# Nanobody Design Against a Flavobacteriia NTF2 Fold Protein

The target was an NTF2 fold domain-containing protein from Flavobacteriia.

Target sequence: MESPLIPKKENAIDYAENILFELYGKEKIQYEKPYQIHLICDYWIMTGTLPKGMKGGTFELVFDSWNGKILILKHGK

Starting nanobody, numbered sequentially along its chain: QVQLVESGGGLVQPRGSLRLSCAASGFTSLIGTVSWYRQAPGKEREMVSTILIFNGRANYSDSVKGRFTISRDNAKNTVYLHMNSLKPEDTAVYYCNANAGLREPWGQGTQVTVSS

Modelled complex:
Amino acid sequence: MESPLIPKKENAIDYAENILFELYGKEKIQYEKPYQIHLICDYWIMTGTLPKGMKGGTFELVFDSWNGKILILKHGK
Amino acid sequence: QVQLVESGGGLVQPRGSLRLSCAASGFTSLIGTVSWYRQAPGKEREMVSTILIFNGRANYSDSVKGRFTISRDNAKNTVYLHMNSLKPEDTAVYYCNANAGLREPWGQGTQVTVSS
């Protein structure tokens, strides 16, 4: 593969939101902003923020920048 | 849970073309990635191409780059692999899988045979 499919932060956020909105609902994920997102060793690592006073957890999503492979996808618990 | 079904395989002459289909059912939309893999007899399954569903960007293995094109039709929940300039070494069972094979089980695949 000659270049990563998800090279930039904005690409990673768009990819992640498409997945998270479909699985958990757009409004729920939007309440978990701001996102923390970092590129570490060719993997995007993204988490949400649980607003003060809210119960439950937030999401964790880890995916390969080169091919989009999702390694970790969970929310809460 | 997504169920993916491969189709479109067959016997083709060298330098011929073939279009494979990867159709999802029981799922309102594909998300993440869909990848095509292939496995020839006695060899390990290898990645052929991957597409990001949300924007259609795609990668290809070096062995197929310039000859194969992956595409998506989100309205039909279907991903295609258009294979051109086929070679005998492309002979294999072709599989599609979501999220780069993270979700099991694999389907039965579709056989592509390029005559020598």

All structures and binding effects described here were computed, and only experiments could confirm them.

## Round 1: Position 54

The first swap changed the binder's phenylalanine 54 to arginine. In CDR2, the ring had rested against target Asp14, Tyr15 and Asn18. The variant scored below the baseline, the best design so far. Arginine formed a salt bridge with Asp14 and still touched Asn18, but lost Tyr15. The charge pair probably could not compensate for the aromatic packing.

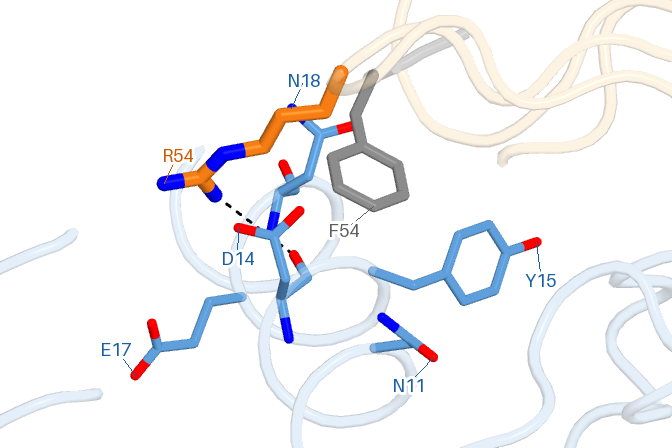
Phenylalanine 54 (old, gray) to arginine (new, orange), with target residues including Asp14, Tyr15 and Asn18 in blue. The close-ups each come from a single predicted structure, whose polar contacts are dashed; the text counts only contacts that most of the models share.

## Round 2: Position 54

Next came phenylalanine 54 to methionine, replacing the same ring on the target's Asp14–Asn18 helical patch. This design scored far below the baseline. Methionine reached only Asp14, and binder Leu52 lost target Ile6. A flexible hydrophobic chain apparently could not cover the helix as the flat ring had.

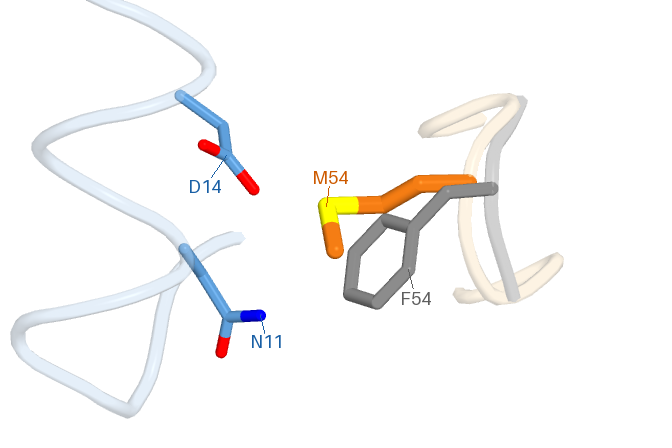
Phenylalanine 54 to methionine near target Asn11 and Asp14, with the old binder overlaid on the new pose.

## Round 3: Position 52

Changing leucine 52 to lysine altered a CDR2 residue nestled against target Leu5, Ile6 and Tyr15. The result fell far below the baseline, and no reliable binding arrangement was predicted. Placing a charge among these largely nonpolar side chains was probably costly.

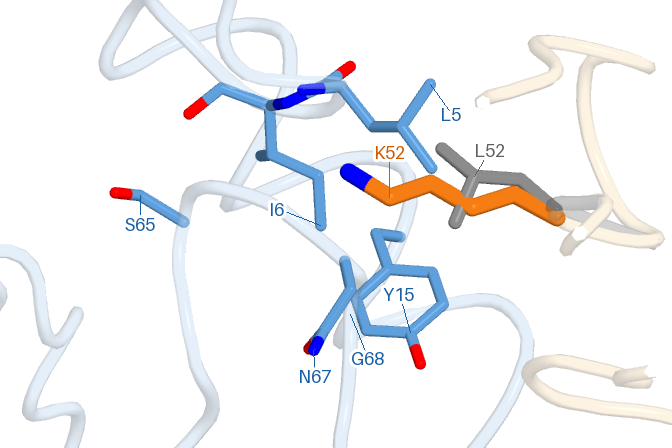
Leucine 52 to lysine, overlaid on the earlier pose near target Leu5, Ile6 and Tyr15.

## Round 4: Position 50

This round changed threonine 50 to proline at the start of CDR2, where threonine had only grazed target Met1, Leu5 and Asn67. The variant scored far above the baseline and replaced it. Proline packed against all three, while binder Met47 gained Asn67. Binder Thr33 also switched from packing to hydrogen bonding with target Tyr15 and the Gly68 backbone. The compact ring likely filled a loose spot and seated its neighbors better.

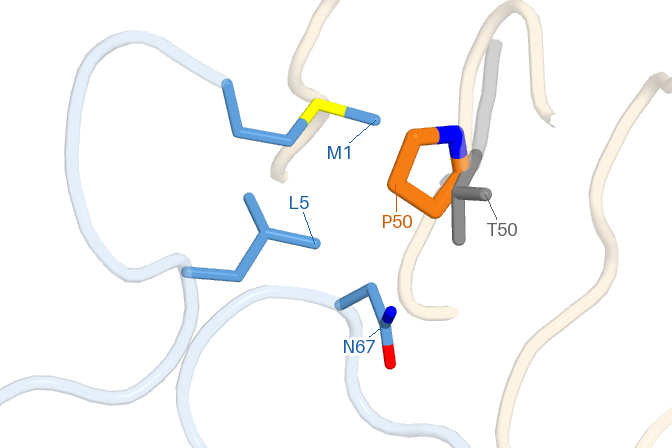
Threonine 50 to proline beside target Met1, Leu5 and Asn67.

## Round 5: Position 102

On the Pro50 baseline, the swap was leucine 102 to threonine in CDR3. Leucine had lain against target Ile70 and Leu71. The two designs scored about level, and leucine stayed. Threonine merely brushed Leu71, suggesting that this hydrophobic contact contributed little.

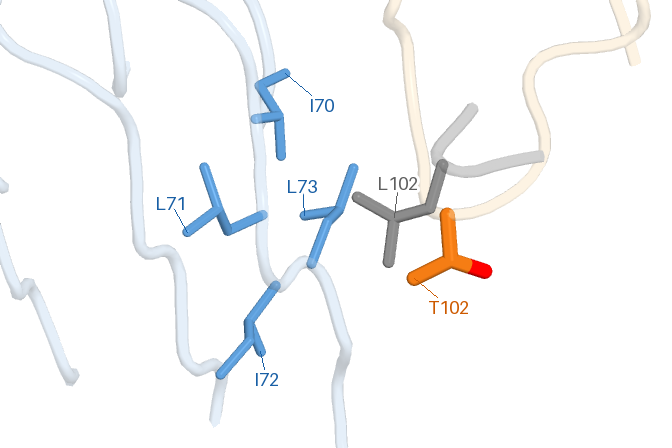
Leucine 102 to threonine near target Ile70, Leu71, Ile72 and Leu73.

## Round 6: Position 32

In CDR1, glycine 32 to valine added a side chain where the binder had made faint contact with target Tyr15 and Ile19. The design scored far below the baseline. Valine packed on both, and binder Ser29 and Leu30 engaged target Glu22. However, binder Ile31 left target Glu22 and Leu23, and binder Thr33 lost its hydrogen bond to target Gly68. The branched side chain may have been too bulky for the loop to settle well.

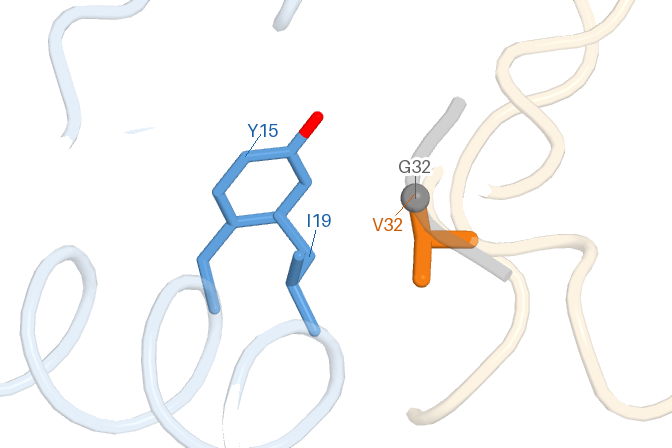
Glycine 32 to valine beside target Tyr15 and Ile19.

## Round 7: Position 52

The change of leucine 52 to glycine removed the side chain that met target Leu5, Ile6 and Tyr15. It scored far below the baseline. The nanobody adopted a different pose, with Gly52 just skimming target Asn18. Leucine had probably helped anchor the original orientation.

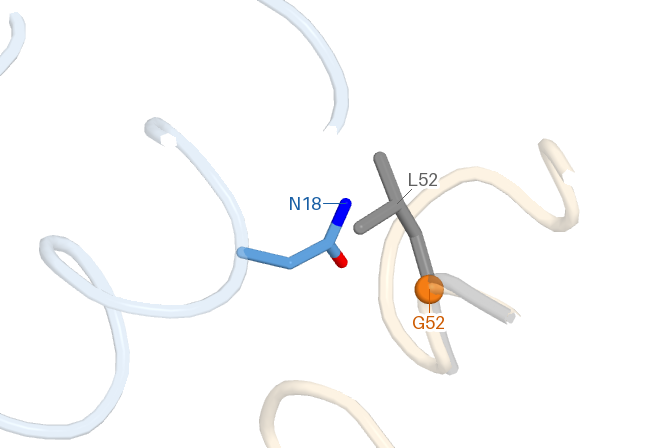
Leucine 52 to glycine near target Asn18, with the old binder overlaid on the new pose.

## Round 8: Position 52

Another swap, leucine 52 to serine, put a small polar group in place of the contact with target Leu5, Ile6 and Tyr15. Its score landed far below the baseline, and the complex could not be modelled with confidence. Together with lysine and glycine, serine suggested that this site needed hydrophobic bulk.

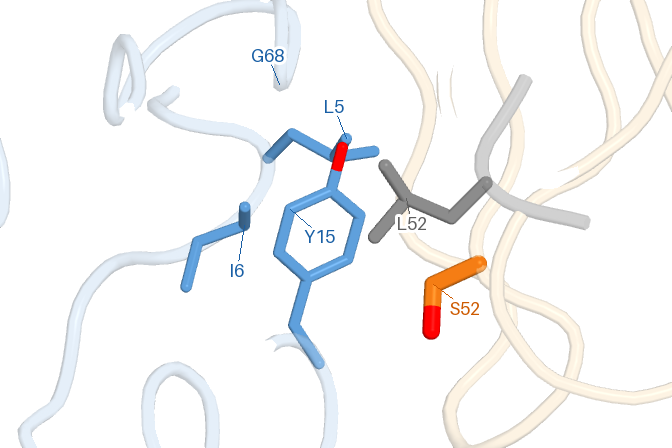
Leucine 52 to serine near target Leu5, Ile6, Tyr15 and Gly68.

## Round 9: Position 33

The swap of threonine 33 to glycine removed a CDR1 side chain at a position hydrogen bonded to target Tyr15 and the Gly68 backbone. The variant scored below the baseline. Glycine kept only a trace of contact with Tyr15. Binder Asn99 made new backbone-directed bonds to the target's Asn67–Ile70 loop, but these apparently did not replace the lost link between helix and loop.

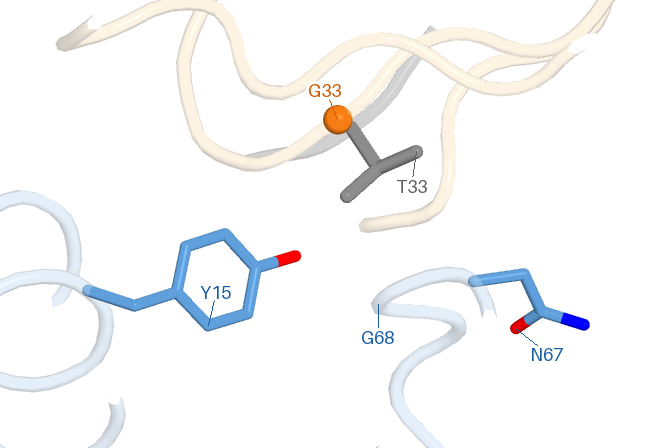
Threonine 33 to glycine near target Tyr15, Asn67 and Gly68.

## Round 10: Position 33

Here the change was threonine 33 to asparagine, again at the residue bridging target Tyr15 and Gly68. Asparagine scored above the baseline and was carried forward with Pro50. It preserved both hydrogen bonds and added packing against Gly68. Its longer, neutral amide likely spanned the gap more snugly.

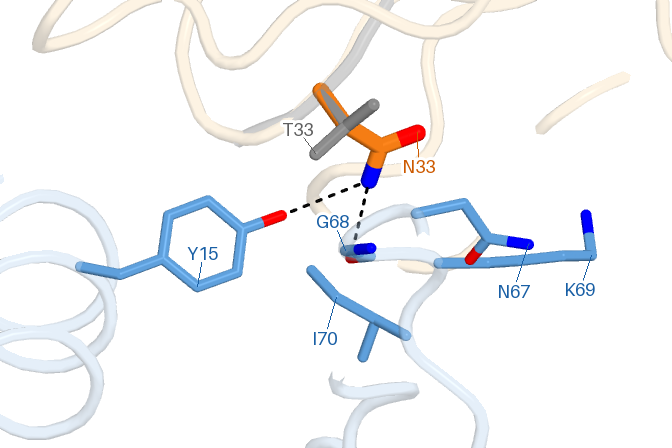
Threonine 33 to asparagine near target Tyr15, Gly68 and Lys69.

## Round 11: Position 30

With Asn33 in place, the next swap was leucine 30 to arginine, at a CDR1 position lacking persistent target contact. The score was essentially unchanged, so the baseline stood. Arginine only brushed target Glu22 and Leu23. New hydrogen bonds elsewhere, including binder Ser29 to target Glu22, may have offset packing lost by binder Ile31 and Asn33.

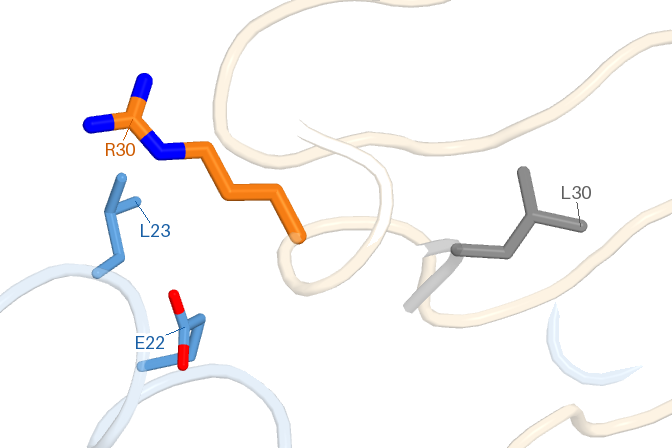
Leucine 30 to arginine near target Glu22 and Leu23, with the old binder overlaid on the new pose.

## Round 12: Position 58

In CDR2, alanine 58 to serine altered a residue in marginal contact with target Leu5. The variant scored on a par with the baseline and was not kept. Serine touched Leu5 just as lightly, and its hydroxyl found no target partner.

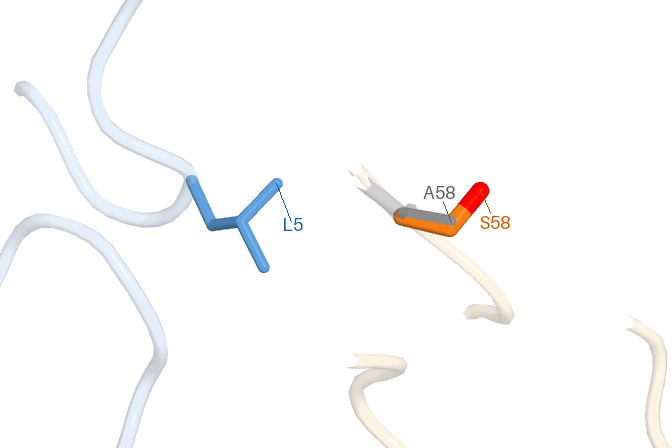
Alanine 58 to serine beside target Leu5.

## Round 13: Position 99

The swap of asparagine 99 to glutamine lengthened a CDR3 residue that packed on target Lys69 and Ile70 and hydrogen bonded to the Ile70 backbone. It scored neither clearly above nor below the baseline, and asparagine remained. Glutamine retained only the Ile70 packing, and binder Leu102 lost that same target residue. A new hydrogen bond from binder Asn97 to target Lys69 possibly compensated.

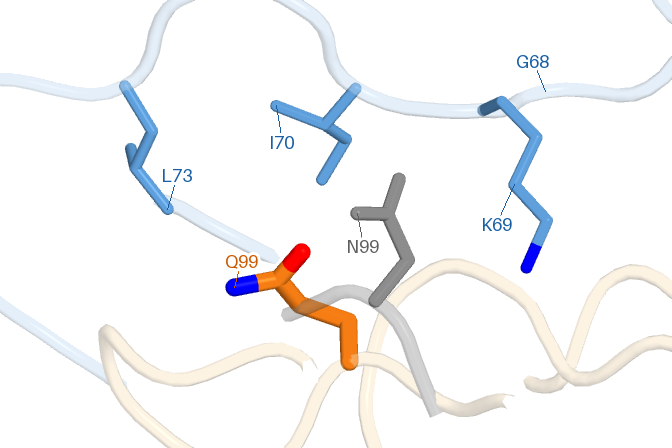
Asparagine 99 to glutamine near target Gly68, Lys69, Ile70 and Leu73.

## Round 14: Position 57

Changing arginine 57 to phenylalanine replaced a CDR2 residue that lay against target Leu5 and hydrogen bonded to its backbone. The outcome roughly matched the baseline, which was retained. Phenylalanine made only glancing contact with Leu5, so arginine's interactions appeared dispensable.

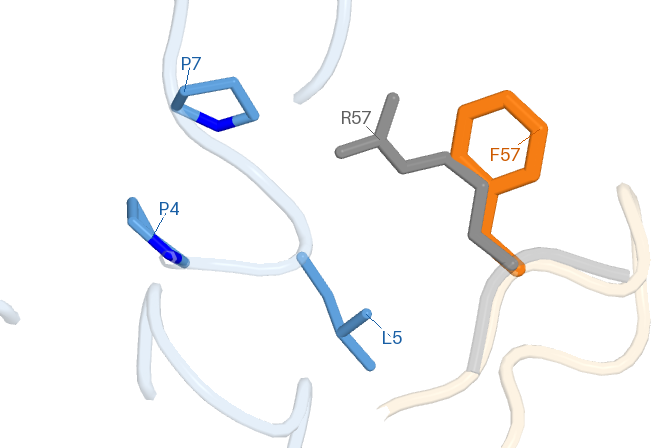
Arginine 57 to phenylalanine near target Pro4, Leu5 and Pro7.

## Round 15: Position 33

The swap of asparagine 33 to aspartate introduced a charge at the residue that hydrogen bonded to target Tyr15 and Gly68 and packed on the latter. The design scored far below the baseline. Aspartate lost those bonds and only grazed target Tyr15 and Asn18, while binder Arg57 and Asn99 also lost packing. Although similar in size, the carboxylate could not donate a hydrogen bond to a backbone carbonyl and was probably costly to bury.

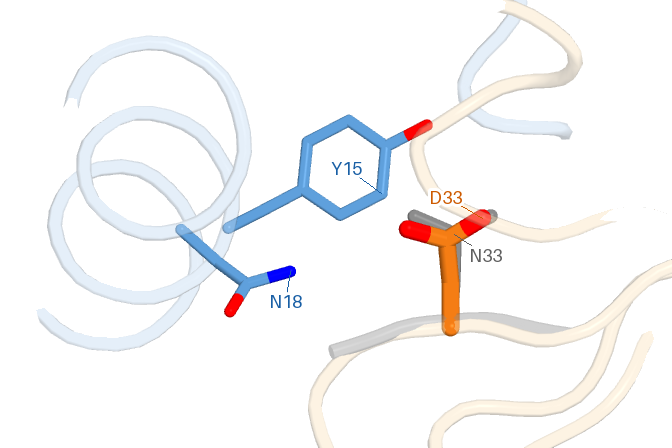
Asparagine 33 to aspartate near target Tyr15 and Asn18, with the old binder overlaid on the new pose.

## Round 16: Position 32

This round changed glycine 32 to serine, where glycine had lightly touched target Tyr15 and Ile19. Serine scored above the baseline and was adopted. It packed on both residues, and hydrogen bonds appeared from binder Ser29 to target Glu22 and from binder Asn97 and Asn99 to target Lys69.

As with valine, binder Ile31 lost its contacts, so that loss alone did not explain either outcome. Binder Asn33 gave up its packing on target Gly68 but kept the hydrogen bond. The smaller serine probably fitted with less disruption, although valine had been tested beside Thr33 rather than Asn33.

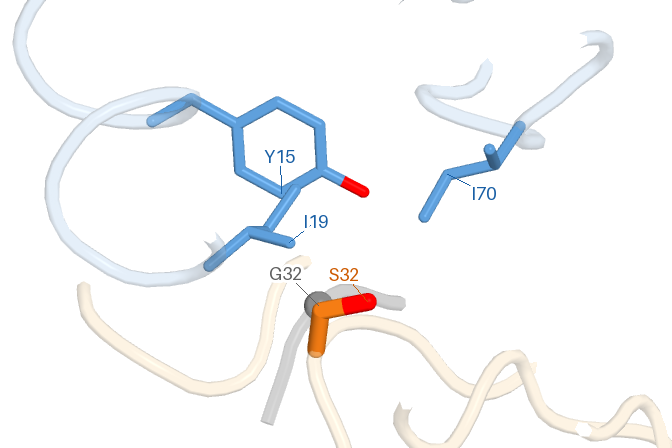
Glycine 32 to serine near target Tyr15, Ile19 and Ile70.

## Final design

The best design combined threonine 50 to proline, threonine 33 to asparagine and glycine 32 to serine. It scored far above the starting nanobody, and its interface was predicted with confidence.

Final sequence: QVQLVESGGGLVQPRGSLRLSCAASGFTSLISNVSWYRQAPGKEREMVSPILIFNGRANYSDSVKGRFTISRDNAKNTVYLHMNSLKPEDTAVYYCNANAGLREPWGQGTQVTVSS

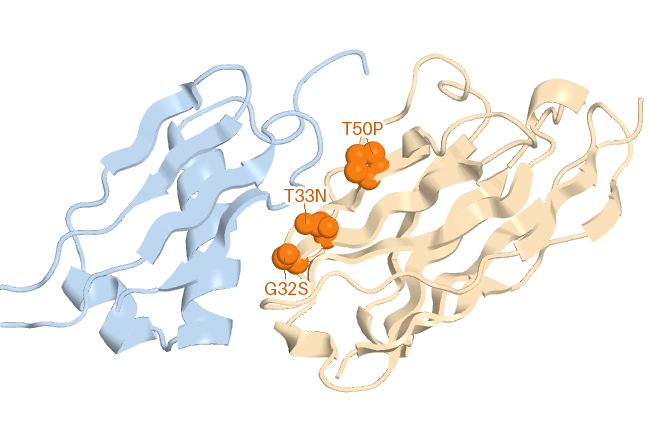
The final complex, with the target in pale blue, the binder in pale orange and the changed side chains as orange spheres.

## What the predictions favored

The predictions favored a binder built around target Tyr15 and the neighboring loops. In CDR2, this meant a hydrophobic leucine at 52 against target Leu5, Ile6 and Tyr15, an aromatic ring at 54 across Asp14, Tyr15 and Asn18, and a compact proline at 50 against Leu5 and Asn67. In CDR1, it meant a small serine at 32 against target Tyr15 and Ile19, and a neutral hydrogen-bonding side chain at 33, preferably asparagine, linking Tyr15 to Gly68.

Around this core, binder Asn33, Asn97, Asn99 and Glu104 made polar contacts with target Lys69. Binder positions 30, 57, 58, 99 and 102 each tolerated the one swap tried there.

The changes to avoid were a charge or a loss of bulk at 52, a flexible chain in place of the ring at 54, glycine or aspartate at 33, and branched bulk at 32.